The target was a bulb-type lectin domain-containing protein from Marasmiineae.

Target sequence: MFLKQLLCVTALLASALSQSFVYPYGDELPENGALERGYGLISPSGAVTFGLTESGDLLLSALGKTLWSVTGTDASFVIMQPDGNLVAYTAQFVPVWFTNTVGNDHPYNLLCQDDGNLVLYEGGNIPVWYTNTAGQVP

Starting nanobody, numbered sequentially along the chain: QLQLVESGGGLVQAGGSMRLSCAASGSISGYVMGWHRQAPGKQRELVAAIYIDVARYDDSVKGRFTISRDNTKNTVYLQMNSLKVEDTAVYYCARLRLNDPVADYWGQGTQVTVSS

Predicted structure:
Amino acid sequence: MFLKQLLCVTALLASALSQSFVYPYGDELPENGALERGYGLISPSGAVTFGLTESGDLLLSALGKTLWSVTGTDASFVIMQPDGNLVAYTAQFVPVWFTNTVGNDHPYNLLCQDDGNLVLYEGGNIPVWYTNTAGQVP
Amino acid sequence: QLQLVESGGGLVQAGGSMRLSCAASGSISGYVMGWHRQAPGKQRELVAAIYIDVARYDDSVKGRFTISRDNTKNTVYLQMNSLKVEDTAVYYCARLRLNDPVADYWGQGTQVTVSS
């Protein structure tokens, strides 16, 4: 995706603090947004990151501490679907992990927050899924 | 019942470009859409697939072909650049099941012939 190239400088700054990702969306994955391997979200302060690693793992970290992860999958991308489900897929479009949050109360957004929580919001303000990691930033 | 109608095929010289279109009779927004091709005497093979804005390609066409979609027009496109004689085939549009890459609807096909 063309936007991925524009954020290489951001990835260099993030690597000094945590796992190195490229952050084309900042802290928010909007509907239809996707994260490929090496891409992620970074909280407004820069302290908390979420991303899909080069090995296909989902990784939420704060200042070098792993807060939450999904490992052992062959995920190629994670997508915030317009049906409200956040899904990790293989390169063959086989789902390997998902939040199971299908609904119709748009918009659906995934936010990487400074409090350490990764939250999927329905309707812009109703949490329908989260990692439950608020307050875990060292 | 979904119907898929391909258009845009024809004769083109090697090194040339061509754009195929696939018009669907109903919504395609929740599905993986694919382009397949079948060369004479060969099995039908997946060339490219797209889900929302995420595209994946067979290695033989990566960098030369681009799949795209317009959900407001229920249409899928295949932009084919730097065409080679070995790209000669009937090209089929298909709807694929998300969990199983087996197509459940096929178009009639459009012939692409690349001459040297």

All structures and effects described here come from computer predictions of the interface, and none was confirmed by experiment.

The first mutant, Y51T in the nanobody's CDR2 loop, was predicted to bind more weakly than the starting design. The tyrosine had rested against the target's Q81 and F93, and with threonine the nanobody could not be placed reliably. The shorter side chain probably could not cover the same surface.

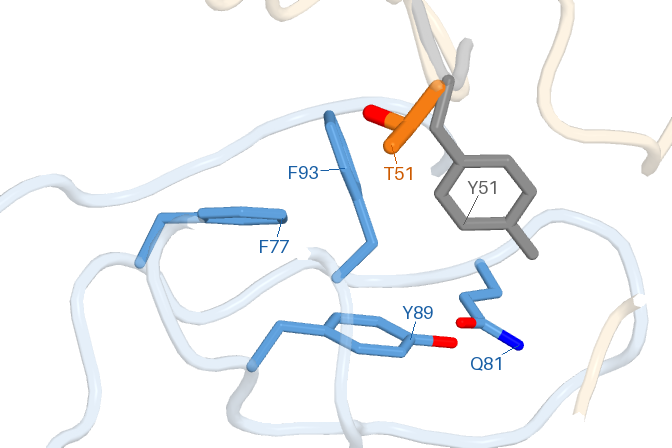
Y51T overlaid on the earlier pose, with the old side chain in gray, the new one in orange, and target residues F77, Q81, Y89 and F93 in blue. Each close-up shows one of several predicted models, with close polar atoms joined by dashes; the description keeps to bonds found in a majority of the models.

N99S, in CDR3, underperformed in silico, so the starting design remained the parent, the best design so far and the base for the next swap. N99 had only grazed the target's P95, and the serine mutant had no dependable pose. So faint a contact does little to explain the loss.

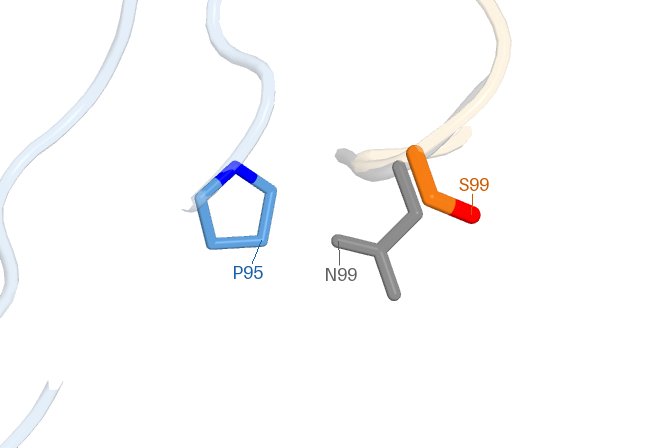
N99S overlaid on the earlier pose, beside target residue P95.

N99G was predicted to bind far more tightly and became the new parent. The glycine's backbone formed a hydrogen bond with the backbone of target F93, although the nanobody's Y51 and I52 lost their packing against target Q81 and P82, respectively. Having no side chain, glycine may let the loop bend or approach in a way that neither asparagine nor serine allows.

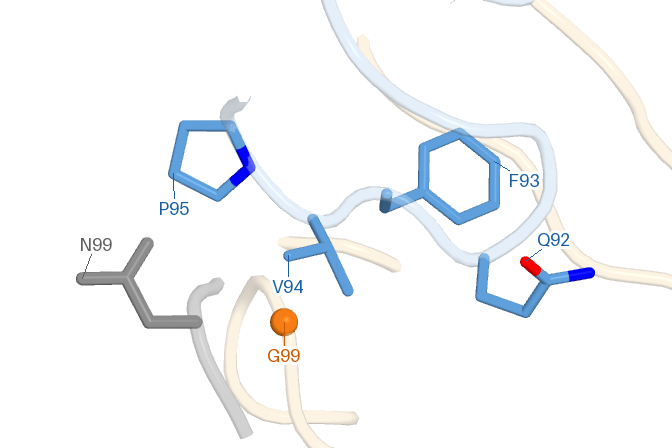
N99G with target residues Q92, F93, V94 and P95.

In CDR2, R56T was predicted to impair binding severely. The arginine had made a salt bridge with the target's E36, hydrogen-bonded to S76 and its backbone, and leaned on A91 and F93. Threonine touched F77, A91 and F93 and hydrogen-bonded to the A91 backbone, but the links to E36 and S76 were gone. The pose also shifted, and the nanobody's Y51 lost a hydrogen bond to target Q81.

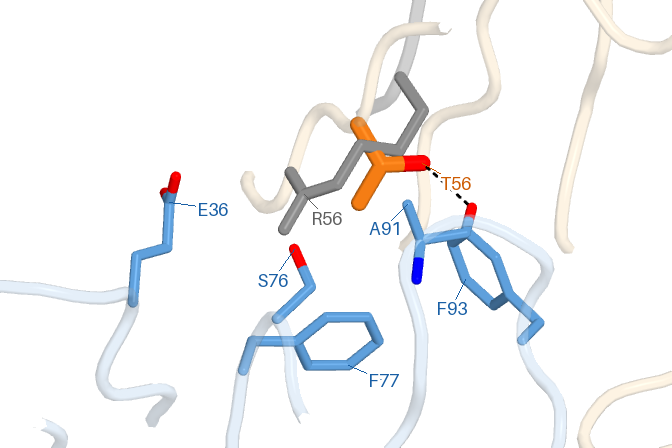
R56T with target residues E36, S76, F77, A91 and F93.

Another swap at that position, R56W, underperformed the parent by a wide margin in silico. No trustworthy pose emerged. Tryptophan offers plenty of surface but lacks arginine's positive charge and flexible reach, which probably matter beside the target's acidic E36.

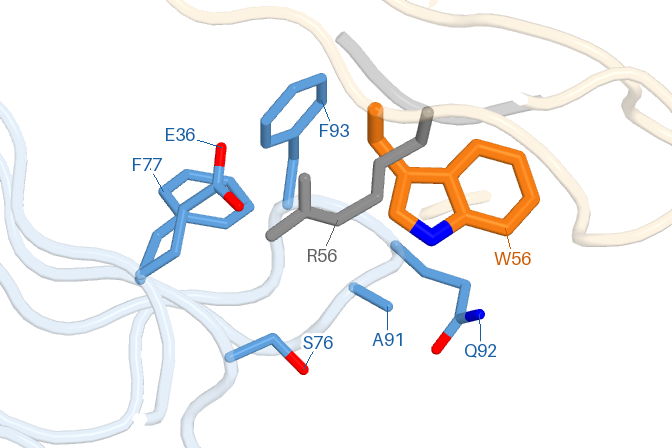
R56W with target residues E36, S76, F77, A91, Q92 and F93.

D53G, also in CDR2, was predicted to improve binding and joined N99G in the parent. Neither the aspartate nor the glycine made a consistent contact with the target, so the contacts do not explain the gain. Glycine may have eased the turn of the loop, or removing a negative charge may have helped.

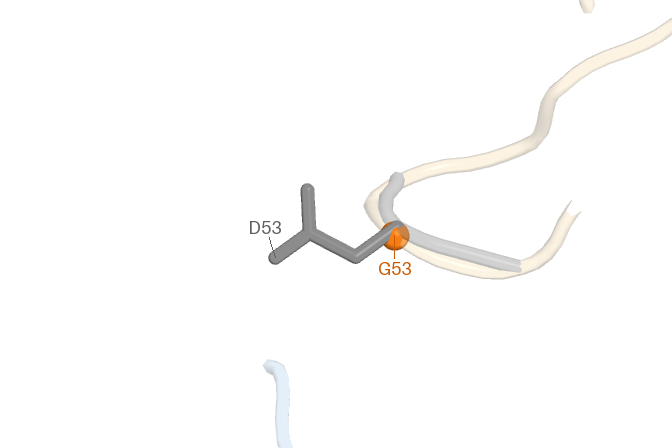
D53G, with no target residue near enough to be drawn.

Next door, V54W was predicted to bind much more weakly. Valine had sat against the target's F77, whereas the tryptophan mutant found no convincing placement. Its large double ring was plausibly too bulky for this spot on the target's strands.

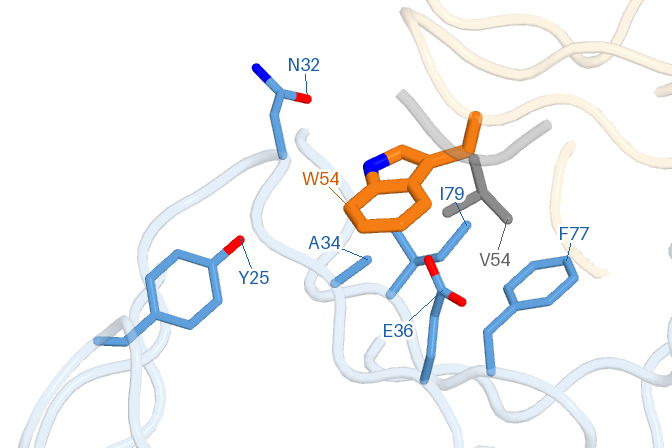
V54W with target residues Y25, N32, A34, E36, F77 and I79.

A double mutant in CDR2, I52F with R56W, underperformed badly in silico. In the parent, I52 lay against the target's N32 and I79 while R56 held E36 and S76; with both replaced, the pose was uncertain. R56W had already done poorly alone, so this says little about phenylalanine at position 52.

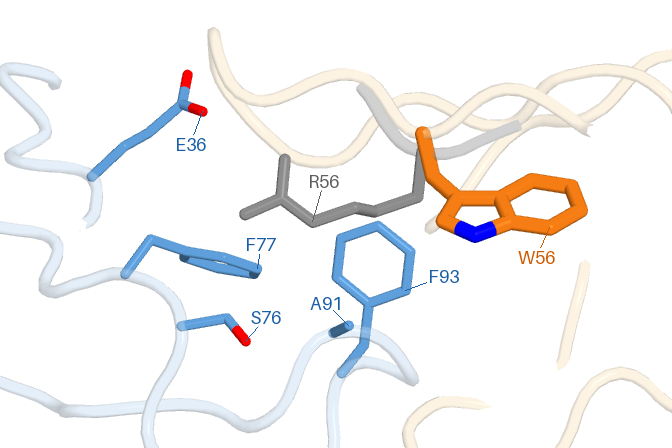
The R56W swap of the double mutant, with target residues E36, S76, F77, A91 and F93.

With R56H, predicted binding was much weaker than the parent's. Histidine still touched the target's A91 and F93 but made neither the salt bridge to E36 nor the hydrogen bonds to S76. It is shorter than arginine and mostly neutral, and the result suggests that those polar links supplied much of arginine's value.

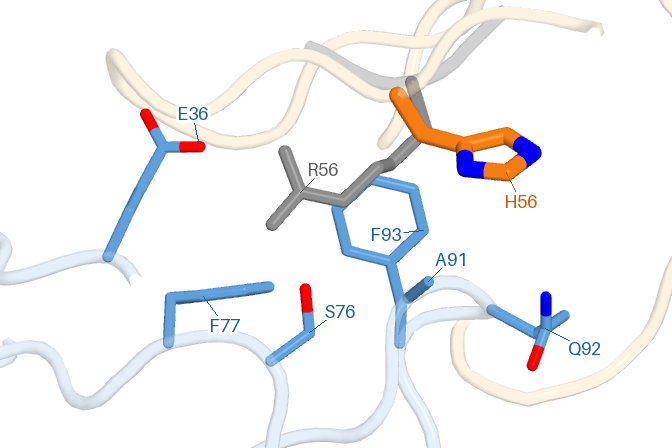
R56H with target residues E36, S76, F77, A91, Q92 and F93.

Combining V54L with R56Y was predicted to impair binding greatly. Leucine reached beyond the target's F77 to A34, E36, I79 and F93, while tyrosine lay against A91 and Q92 without arginine's polar links. Elsewhere, the hydrogen bond from the nanobody's Y51 to target Q81 disappeared. Broader packing apparently could not make up for the lost bonds, though neither swap was tested alone.

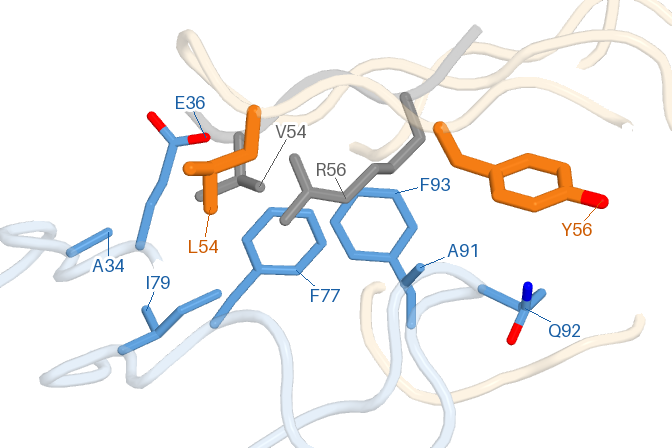
V54L and R56Y with target residues A34, E36, F77, I79, A91, Q92 and F93.

R56T, now made in the parent carrying D53G, underperformed in silico, though by less than before. Threonine again hydrogen-bonded to the backbone of target A91 and touched A91 and F93. That seemed a poor trade for arginine's hold on E36 and S76.

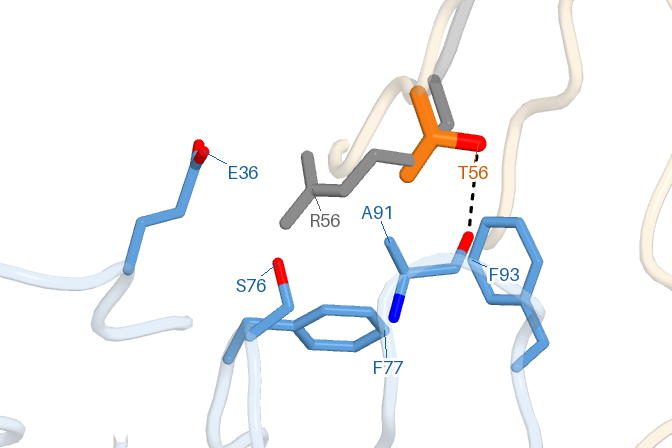
R56T in the parent carrying D53G, with target residues E36, S76, F77, A91 and F93.

The mutant pairing Y51L with V54F was predicted to bind far more weakly. It yielded no reliable pose. The parent's Y51 had nestled against the target's F77, Y89 and F93 and hydrogen-bonded to Q81, a bond that leucine's side chain cannot make. Phenylalanine may also have crowded target F77 where valine had fitted, but the two effects cannot be separated.

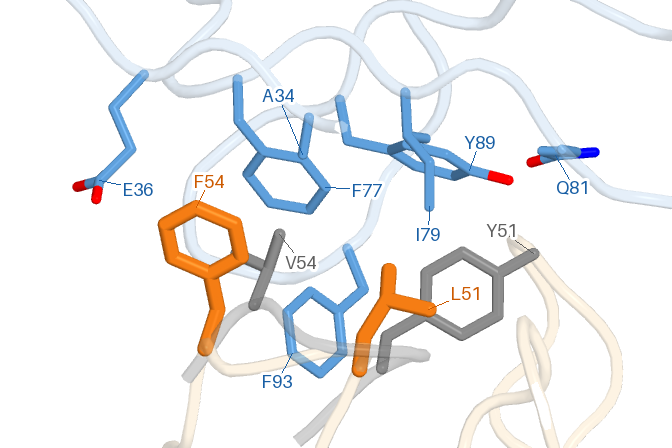
Y51L and V54F with target residues A34, E36, F77, I79, Q81, Y89 and F93.

V32L in CDR1, together with P101L in CDR3, outperformed the parent in silico, and both swaps were carried forward. L32 kept valine's contact with target F93, and L101 reached F93 where proline had made no lasting contact. The nanobody's L98 also moved from target Y89 to F93. A fuller hydrophobic enclosure of that aromatic ring is a likely explanation, although neither swap can be credited alone.

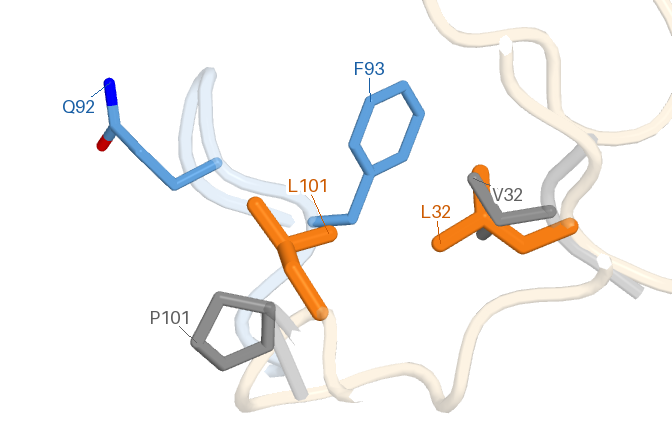
V32L and P101L with target residues Q92 and F93.

L32I was predicted to impair binding sharply relative to this new parent. Isoleucine still touched target F93, but the nanobody's L98 slipped from F93 back to Y89, and its L101 picked up target Q92. Isoleucine, like valine, branches closer to the backbone than leucine does, and that shape may have unsettled the cluster around the ring.

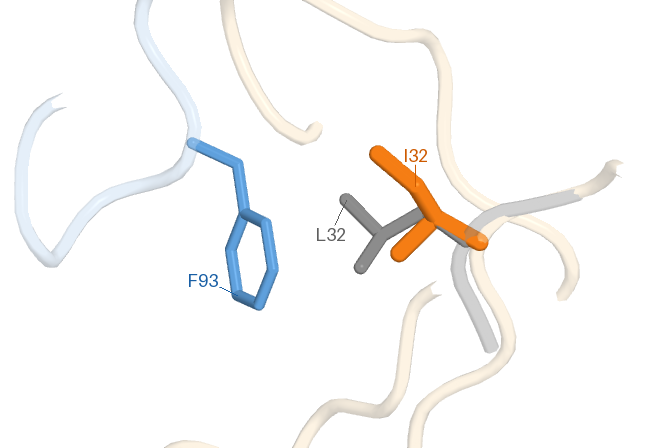
L32I with target residue F93.

The L32H mutant underperformed heavily in silico. Leucine had rested on target F93, whereas histidine left the nanobody without a well-defined pose. A rigid, polar ring probably fits poorly in this hydrophobic cluster.

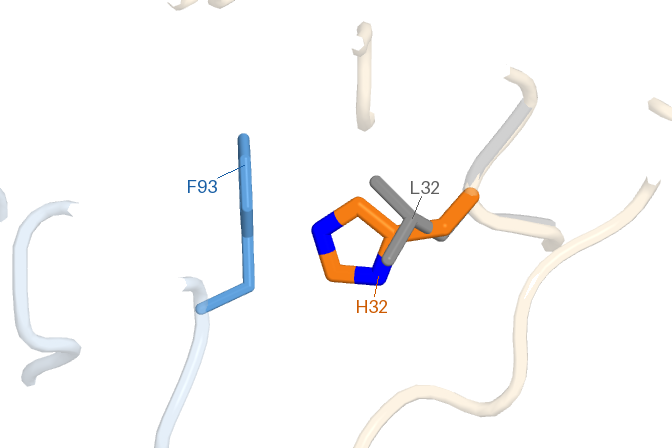
L32H overlaid on the earlier pose, beside target residue F93.

The best design overall carried V32L, D53G, N99G and P101L. It was predicted to bind far more tightly than the starting nanobody, and its interface was modelled with confidence.

Final sequence: QLQLVESGGGLVQAGGSMRLSCAASGSISGYLMGWHRQAPGKQRELVAAIYIGVARYDDSVKGRFTISRDNTKNTVYLQMNSLKVEDTAVYYCARLRLGDLVADYWGQGTQVTVSS

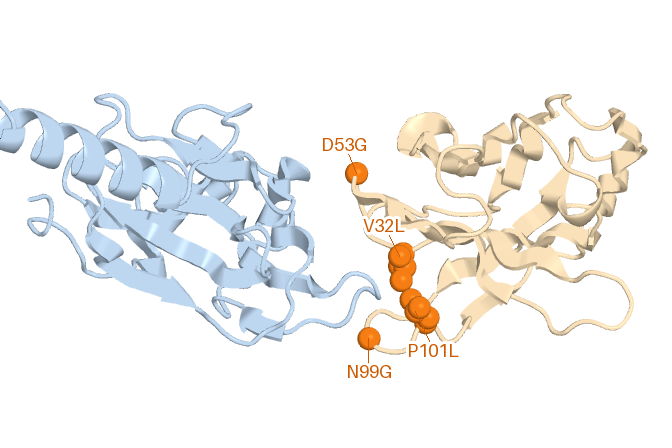
The whole final complex, with the target in pale blue, the nanobody in pale orange, and the side chains that differ from the start as orange spheres.

Against this target, the predictions favored a binder that surrounds the loop residue F93. The nanobody's L32, A49, Y51, R56, L98 and L101 all touched it, and G99 hydrogen-bonded to its backbone. Glycine was preferred over asparagine or serine at position 99, and over aspartate at 53, away from direct contact. Leucines at 32 and 101 were favored as a pair, with isoleucine and histidine both poor substitutes at 32.

Along the target's strands, the predictions favored keeping the CDR2 side chains that made contact: tyrosine at 51 for target Q81 and Y89, compact hydrophobic residues at 52 and 54 for target N32, I79 and F77, and arginine at 56 for target E36 and S76. They argued against shrinking Y51 or placing bulky aromatics at 52 or 54, though some of that evidence, and all of it for 52, came from double mutants. The most consistent warning was against replacing R56, since every mutant without that long, positively charged side chain was predicted to bind more weakly.